# Designing a minibinder for HndA

A tyrosine on a target helix, surrounded by leucines and an isoleucine, marks the binding site on the bacterial NADP-reducing hydrogenase subunit HndA. A 65-residue minibinder meets this site mainly through its second helix. All structures and outcomes here are computed predictions, and none comes from an experiment.

Target sequence: MQEIEAIIERYGAQRRHVISILQDIQARFHYLPKDALMEVAARVRIPLIDLYSIATFYNCFSLLPRGEHVIKVCLGTACHLKGGTRLVEALERELGVREGELTPDGRFSFETVRCVGACALAPLVLIDERYYPKMTQRKLTQVLARLRRARQAAEAVP

Starting binder: GESDAERLARARRMLAEAQREHRENRRRARETGAPPGEVRRMEYLHNLKADFLRPDIAFYEALLQ

Backbone model:
């Protein structure tokens, strides 16, 4: 909440800067949180539904909760679905959230996607739009651990 | 510009349309066996739009009393 106020005040809470305000919010949180939009509407004096319309019109905005790292698990035919299902279960255990939810620290979200027609790559996982073919639970855990370590190293630097 | 009564009528129409669309989307999701994650995202977006429209409706209803 205080971060949202600071972003709004950066632009003087002025209506002419609303898209810039939303862009800074999107950059900080990776989506537009409901509470952030409510604060923008109140402070900038713009109807909430107008903010909704802006967020759905421009592709750079997301109203759906998204983490810093977005994981997509491909689910395809019955045989690929069975492999993808194990990866979904592993993500639920590792991250502590369900599909479409955001981890409390805002780092991770995951979703399932329809088969992209590349059965030779199965089971396919995308992380931040990068393709990880023939993904396994062990590789997935290693990638997640690497992403967590990179963030911790960045936070340790003053 | 648009009067308060016109804003209320527009907001009411938008909510009614969103509710009709959501009912149809829920029916379609059941008929096609949509994945639970897709259903949760659909519910989230609908609830968000409704949560944005209802306060405006309440405000203008009170104002126009």
């Amino acid at each position: 909440m205080q971060e949202i106020e600071a972003i709004i005040e950066r632009y003087g809470a002025q209506r002419r800067h609303v898209i810039s305000i939303l862009q800074d919010i999107q950059a900080r949180f990776h989506y537009l949180p409901k509470d952030a939009l409510m604060e923008v509407a109140a402070r900038v004096r713009i109807p909430l539904i107008d903010l909704y319309s802006i967020a759905t019109f421009y592709n750079c905005f997301s109203l759906l909760p998204r983490g810093e790292h977005v994981i997509k698990v491909c689910l395809g035919t019955a045989c690929h679905l069975k492999g993808g299902t194990r990866l979904v279960e592993a993500l639920e255990r590792e991250l502590g959230v369900r599909e479409g939810e955001l981890t409390p620290d805002g780092r991770f979200s995951f979703e399932t996607v329809r088969c992209v027609g590349a059965c030779a790559l199965a089971p396919l996982v995308l992380i931040d739009e990068r393709y990880y073919p023939k993904m396994t639970q062990r590789k997935l855990t290693q990638v997640l651990a690497r992403l967590r370590r990179a963030r911790q190293a960045a936070e340790a630097v003053p | 510009g648009e009067s308060d009564a016109e804003r209320l009528a527009r907001a009411r129409r938008m909510l009614a349309e969103a509710q009709r669309e959501h009912r149809e989307n829920r029916r379609r999701a059941r008929e096609t066996g949509a994945p639970p994650g897709e259903v949760r995202r659909m519910e989230y977006l609908h609830n968000l739009k409704a949560d944005f429209l209802r306060p405006d409706i309440a405000f203008y209803e009170a104002l126009l009393q």

Each variant edits the best design so far, and its edits are carried forward only if it is superior.

## Variant 1

Problem: What happens with tyrosine in place of the binder's Lys49?

Solution: The variant is far inferior by the score. Lysine lies against the target's Ile49 and Tyr52, whereas the edited binder cannot be placed reliably. A slender, flexible chain may suit this spot better than a ring.

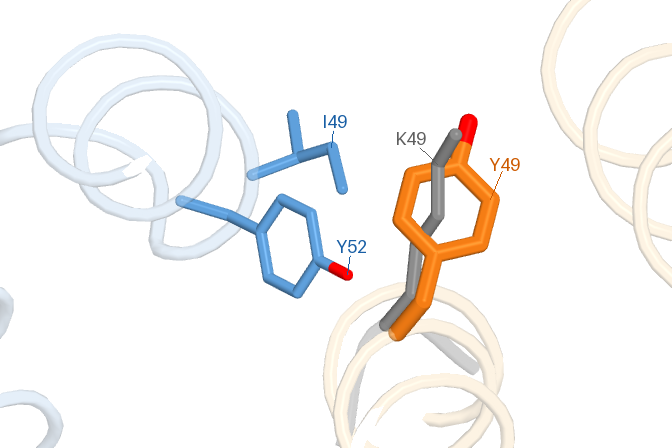
Tyrosine (orange) in place of binder Lys49 (gray), with target Ile49 and Tyr52 (blue). The close-ups each come from a single predicted structure, whose polar contacts are dashed; only those that persist from model to model count as bonds in the text.

## Variant 2

Problem: How does tyrosine in place of the binder's Arg41 fare?

Solution: By the score, it is far inferior. Arginine touches the target's Leu64 and forms salt bridges with its Glu99 and Glu111. No dependable complex emerges with tyrosine, perhaps because a neutral ring cannot balance those acids.

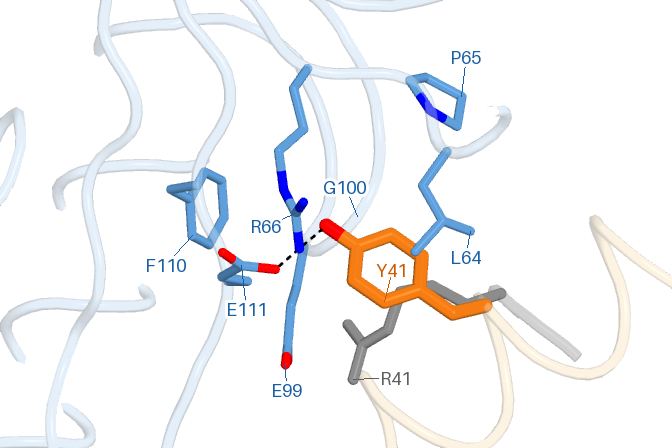
Tyrosine in place of binder Arg41, near target Leu64, Glu99 and Glu111.

## Variant 3

Problem: What about lysine in place of the binder's Arg41?

Solution: The two are about level by the score, so arginine stays. Lysine keeps the contact with target Leu64 and the salt bridge to Glu111, though not the one to Glu99. A long, positive side chain appears to be enough.

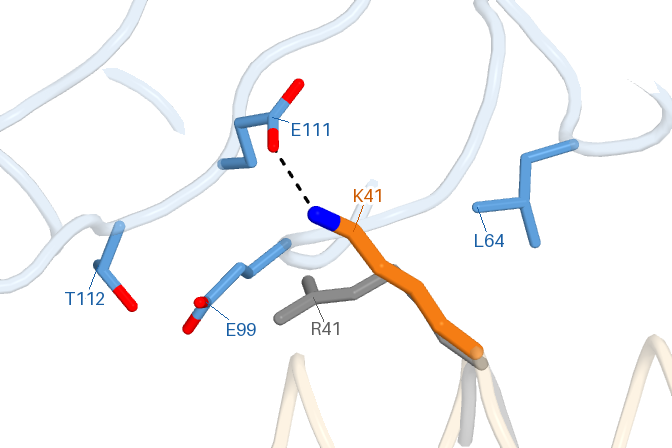
Lysine in place of binder Arg41, with target Leu64, Glu99, Glu111 and Thr112.

## Variant 4

Problem: What follows from histidine in place of the binder's Phe52 and phenylalanine in place of its Leu53?

Solution: This pair is far inferior by the score. Phe52 sits among the target's Lys34, Leu37, Leu48 and Tyr52, while Leu53 covers target Ile49. The variant's placement is uncertain. Polar histidine may suit that greasy patch poorly, but either edit could be responsible.

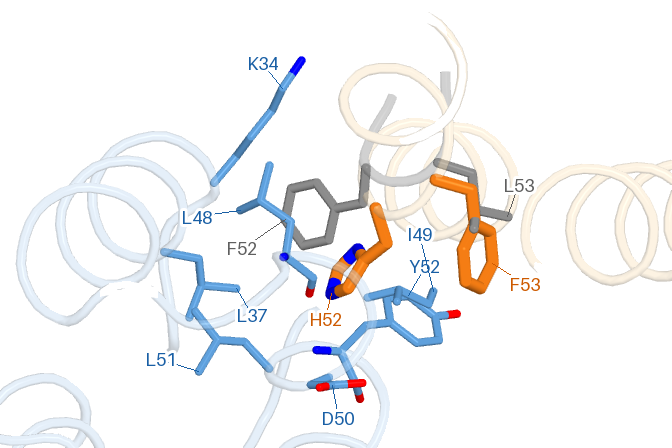
Histidine and phenylalanine in place of binder Phe52 and Leu53, laid onto the earlier design's pose beside target Leu37, Leu48, Ile49 and Tyr52.

## Variant 5

Problem: What does glutamine in place of the binder's Lys49 do?

Solution: It leaves the design far inferior by the score. Glutamine keeps target Tyr52 but loses target Ile49, while the backbone of binder Gly37 gains a hydrogen bond to target Glu99. Lysine's length or charge may matter, though these small shifts hardly explain so large a drop.

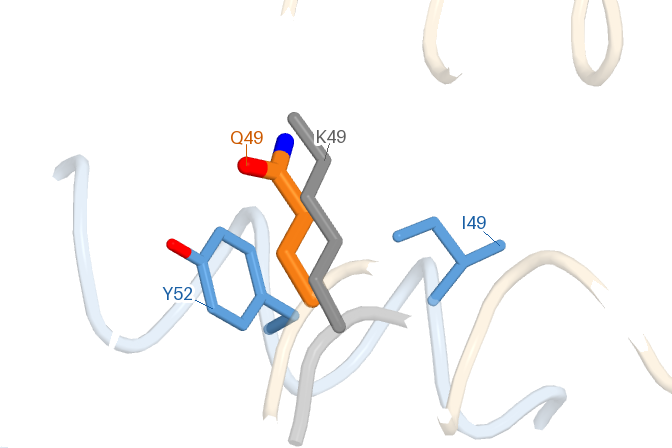
Glutamine in place of binder Lys49, beside target Ile49 and Tyr52.

## Variant 6

Problem: How does the binder respond to phenylalanine in place of Leu48?

Solution: The variant is superior by the score and becomes the best design so far. The ring keeps leucine's contacts with target Lys34, Tyr52 and Leu63 and also reaches Leu37, suggesting that it fills a hydrophobic hollow more completely. Elsewhere, binder Phe52 gains target Met38 and binder Pro55 gains target Leu48. Binder Asp51 stops packing against target Lys34 but retains their salt bridge.

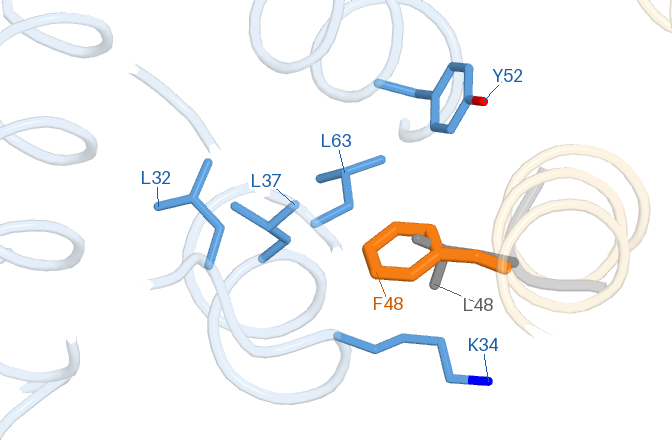
Phenylalanine in place of binder Leu48, among target Lys34, Leu37, Tyr52 and Leu63.

## Variant 7

Problem: What comes of leucine in place of the binder's Arg10 and glutamine in place of its Asp51?

Solution: The result is far inferior by the score. Arg10, on the first helix, pairs with target Asp50, and Asp51 pairs with target Lys34. With both charges removed, no convincing arrangement is found. The salt bridges probably help, although their separate contributions are unknown.

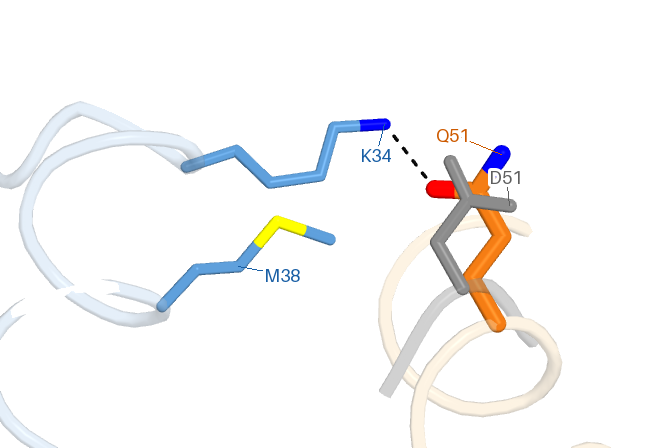
Glutamine in place of binder Asp51, near target Lys34 and Met38.

## Variant 8

Problem: Suppose the binder has glutamate in place of Arg40 and tryptophan in place of Phe48. What results?

Solution: By the score, this variant is far inferior. Arg40 touches target Arg98 despite their like charges and hydrogen-bonds to the backbone of target Glu99, while Phe48 occupies the hollow. The new contacts are uncertain. Glutamate might repel Glu99, or tryptophan might be too large.

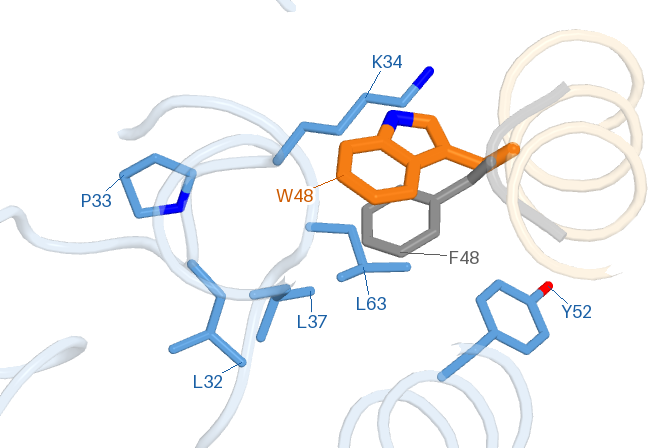
Tryptophan in place of binder Phe48, among target Lys34, Leu37, Tyr52 and Leu63.

## Variant 9

Problem: How do alanine in place of the binder's Leu45 and proline in place of its Asp51 fare?

Solution: Together they are far inferior by the score, with no trustworthy placement. Alanine is probably too short to replace leucine against target Leu63 and Leu64. Proline removes the charge that pairs with target Lys34 and tends to disrupt helices, so either edit could account for the loss.

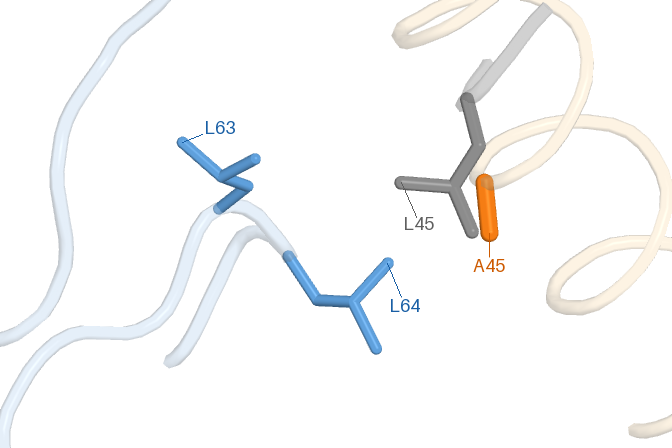
Alanine in place of binder Leu45, beside target Leu63 and Leu64.

## Variant 10

Problem: What is the effect of valine in place of the binder's Met14 and phenylalanine in place of its Arg40?

Solution: The variant is inferior by the score. Valine preserves the first helix's contact with target Ile49. Phenylalanine trades arginine's contacts with target Arg98 and Glu99 for one with Gly100. Binder Arg41 also loses its salt bridge to Glu99, although binder Pro35 gains target Arg114. The lost polar contacts are a plausible cause, but neither edit is isolated.

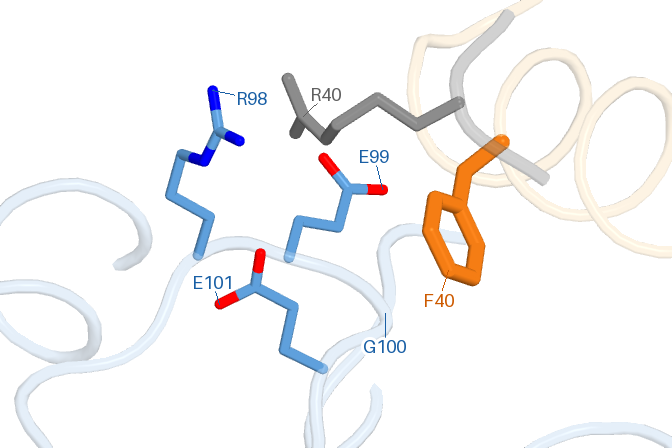
Phenylalanine in place of binder Arg40, near target Arg98, Glu99 and Gly100.

## Variant 11

Problem: With Phe48 now in the binder, how does tyrosine in place of Lys49 do?

Solution: It is again far inferior by the score. Here lysine touches only target Tyr52, yet replacing it still leaves the binder without a clear position. A short contact list evidently need not make a residue easy to replace.

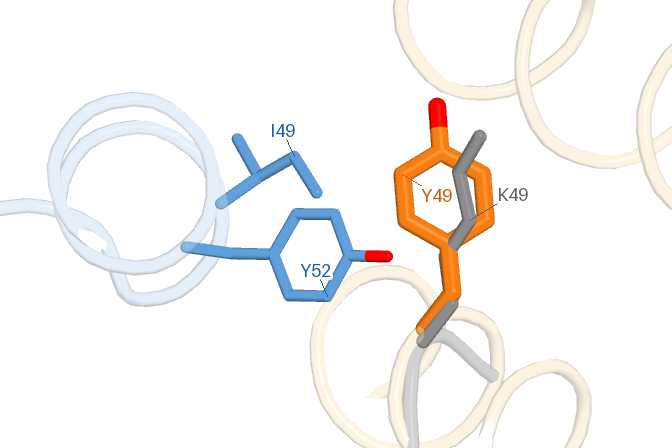
Tyrosine in place of binder Lys49, next to target Ile49 and Tyr52.

## Variant 12

Problem: What happens with tyrosine in place of the binder's Arg40?

Solution: This single edit is far inferior by the score. Tyrosine rests on target Gly100, giving up the contact with Arg98 and the hydrogen bond to the Glu99 backbone. This polar target loop seems to favor arginine over an aromatic ring.

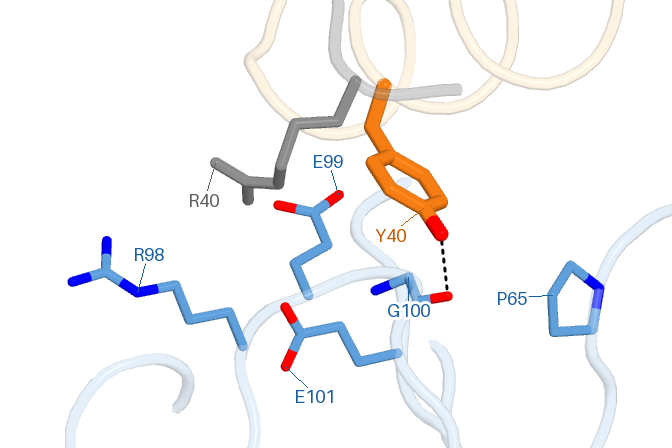
Tyrosine in place of binder Arg40, with target Arg98, Glu99 and Gly100.

## Variant 13

Problem: What about tryptophan in place of the binder's Leu53 and phenylalanine in place of its Asp56?

Solution: The combination is far inferior by the score and yields no reliable complex. Leu53 touches target Ile49. Asp56 lies against target Pro47 and Leu48 and hydrogen-bonds to the backbone of Leu48 and Ile49. A phenylalanine side chain cannot make those bonds, though crowding by either new ring may also matter.

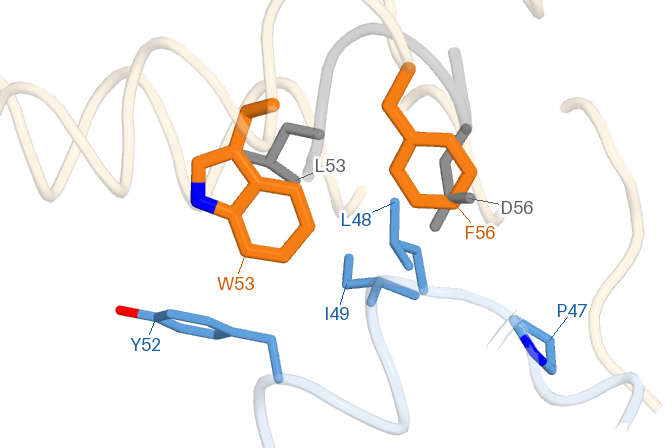
Phenylalanine in place of binder Asp56 and tryptophan in place of Leu53, near target Pro47, Leu48, Ile49 and Tyr52.

## Variant 14

Problem: How does arginine in place of the binder's Leu45 compare?

Solution: By the score, arginine is far inferior. Leucine touches target Leu63 and Leu64, but arginine keeps only Leu64. A new hydrogen bond from binder Tyr44 to the Leu63 backbone apparently cannot offset putting a charge beside two hydrophobic residues.

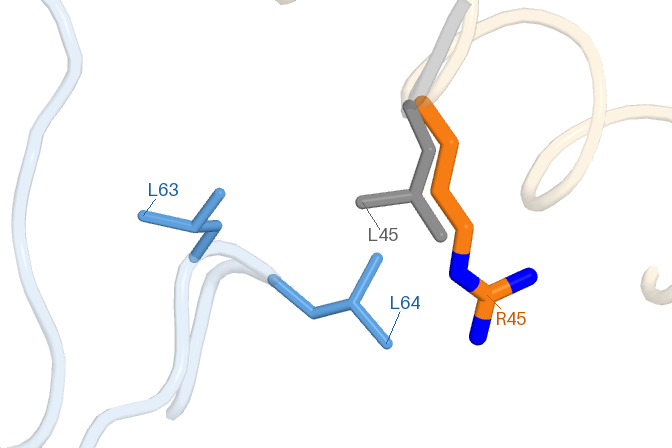
Arginine in place of binder Leu45, beside target Leu63 and Leu64.

## Variant 15

Problem: What does glutamate in place of Arg7, on the binder's first helix, do?

Solution: The design becomes far inferior by the score. Arginine only grazes target Pro47, glutamate makes no lasting contact, and binder Arg40 loses its packing against target Arg98. These contacts do not explain the size of the drop. The reversed charge may act at longer range.

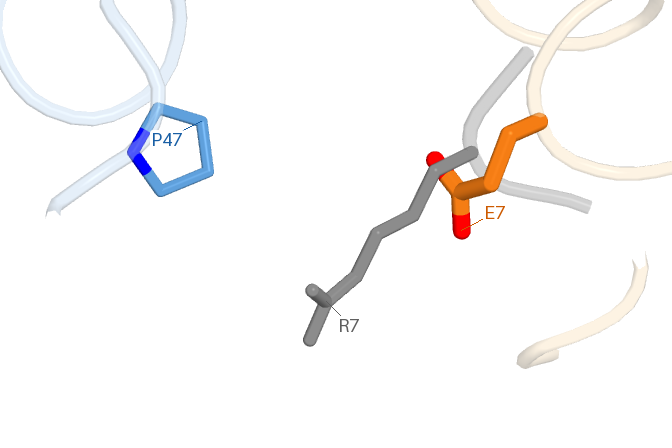
Glutamate in place of binder Arg7, with target Pro47.

## Variant 16

Problem: What follows from leucine in place of the binder's Arg41 and aspartate in place of its Phe48?

Solution: The pair proves far inferior by the score, and its position on the target is unresolved. Leucine cannot reproduce arginine's salt bridge to target Glu99. Aspartate would put a charge where the ring meets target Leu37, Tyr52 and Leu63. Both edits may contribute.

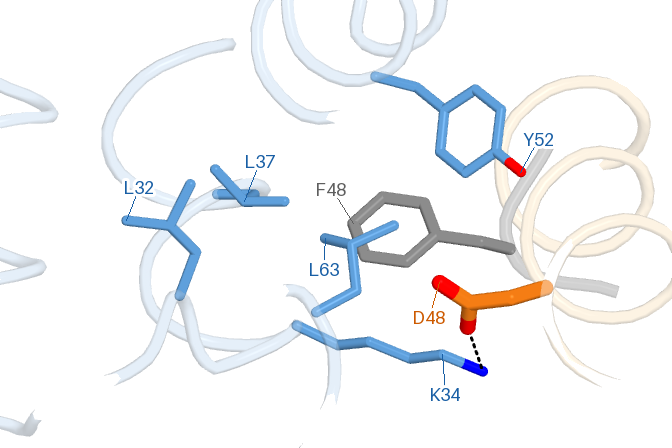
Aspartate in place of binder Phe48, among target Lys34, Leu37, Tyr52 and Leu63.

## Variant 17

Problem: How do tyrosine in place of the binder's Pro55 and histidine in place of its Phe59 fare?

Solution: They are superior by the score, and both enter the best design so far. Proline touches only target Leu48, while tyrosine also reaches Met38. Neither residue at binder position 59 contacts the target consistently. Binder Arg40 exchanges its earlier contacts for a salt bridge to target Glu99, escaping the like charge of Arg98. Binder Arg7 and Pro35 settle against target Pro47 and Arg114, respectively. Broader packing and a helix relieved of proline could explain the gain, but neither edit is tested alone.

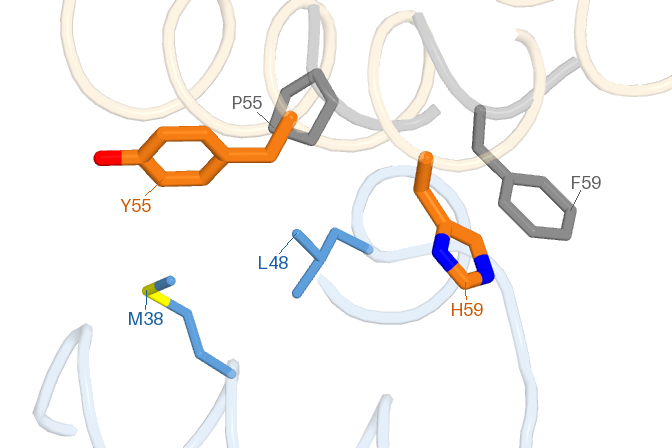
Tyrosine in place of binder Pro55 and histidine in place of Phe59, with target Met38 and Leu48.

## Variant 18

Problem: In the binder carrying Tyr55 and His59, what does tyrosine in place of Lys49 do?

Solution: It is inferior by the score. This time tyrosine touches target Ile49 and Tyr52, just as lysine does, but binder Tyr60 loses target Pro47. The ring may fit only at a cost to packing farther along the helix.

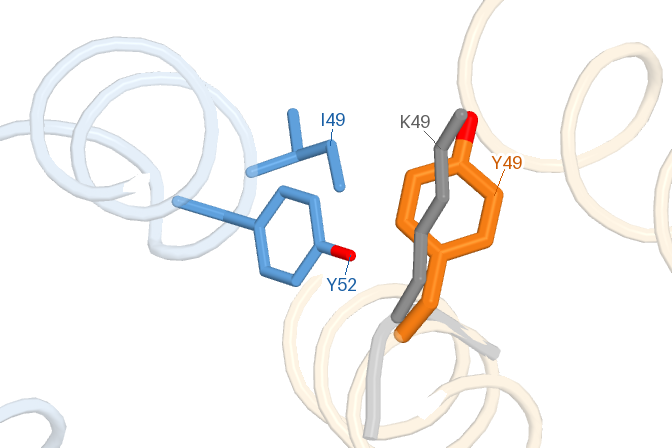
Tyrosine in place of binder Lys49, alongside target Ile49 and Tyr52.

## Variant 19

Problem: What comes of leucine in place of the binder's Met14 and phenylalanine in place of its Tyr44?

Solution: The variant is roughly equal by the score, and neither edit is kept. Leucine still touches target Ile49. Phenylalanine keeps target Leu64 and Pro65 and replaces the hydrogen bond to the Leu63 backbone with packing. Binder Pro35 and Leu45 lose target Arg114 and Leu64, respectively. Tyrosine's hydroxyl seems dispensable, at least in this pairing.

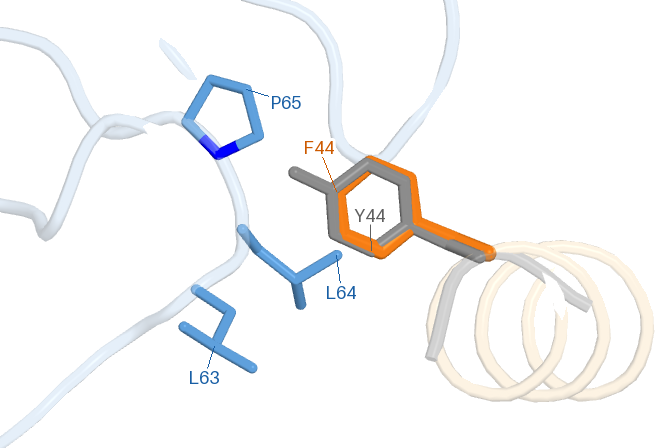
Phenylalanine in place of binder Tyr44, beside target Leu63, Leu64 and Pro65.

## The best design

Variant 17 is the best overall, far superior to the start by the score, and its interface is predicted with confidence. It carries phenylalanine in place of Leu48, tyrosine in place of Pro55 and histidine in place of Phe59.

Final binder: GESDAERLARARRMLAEAQREHRENRRRARETGAPPGEVRRMEYLHNFKADFLRYDIAHYEALLQ

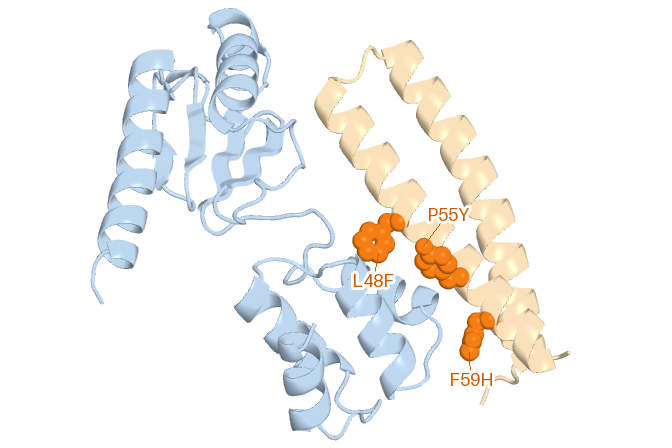
The final complex, with the target pale blue, the binder pale orange and the side chains that differ from the start as orange spheres.

## What HndA wants from a binder

The predictions favor a helix with a hydrophobic face around the target's Tyr52. Binder Phe48 and Phe52 form its center, both reaching target Lys34, Leu37 and Tyr52. On one side, binder Leu45 and an aromatic ring at position 44 cover the target loop from Leu63 to Pro65. On the other, binder Tyr55, favored together with His59, meets target Met38 and Leu48. Target Ile49 is covered by binder Lys49, Leu53 and a nonpolar residue such as methionine or leucine at position 14.

Around this core, the favored designs keep polar partners: arginine at binder position 40 and arginine or lysine at 41 near the target's glutamates, and arginine at 7. Binder Arg10 and Asp51 pair with target Asp50 and Lys34, and binder Asp56 bonds to the target backbone, although these three, like Phe52 and Leu53, are edited only in combination.

The predictions disfavor tyrosine at binder positions 40, 41 and 49, glutamine at 49, arginine at 45 and glutamate at 7. Paired edits also suggest caution with tryptophan or aspartate at 48 and with proline inside the contact helix. Added bulk is expected to help binding where it extends hydrophobic packing without displacing a charged or hydrogen-bonding partner.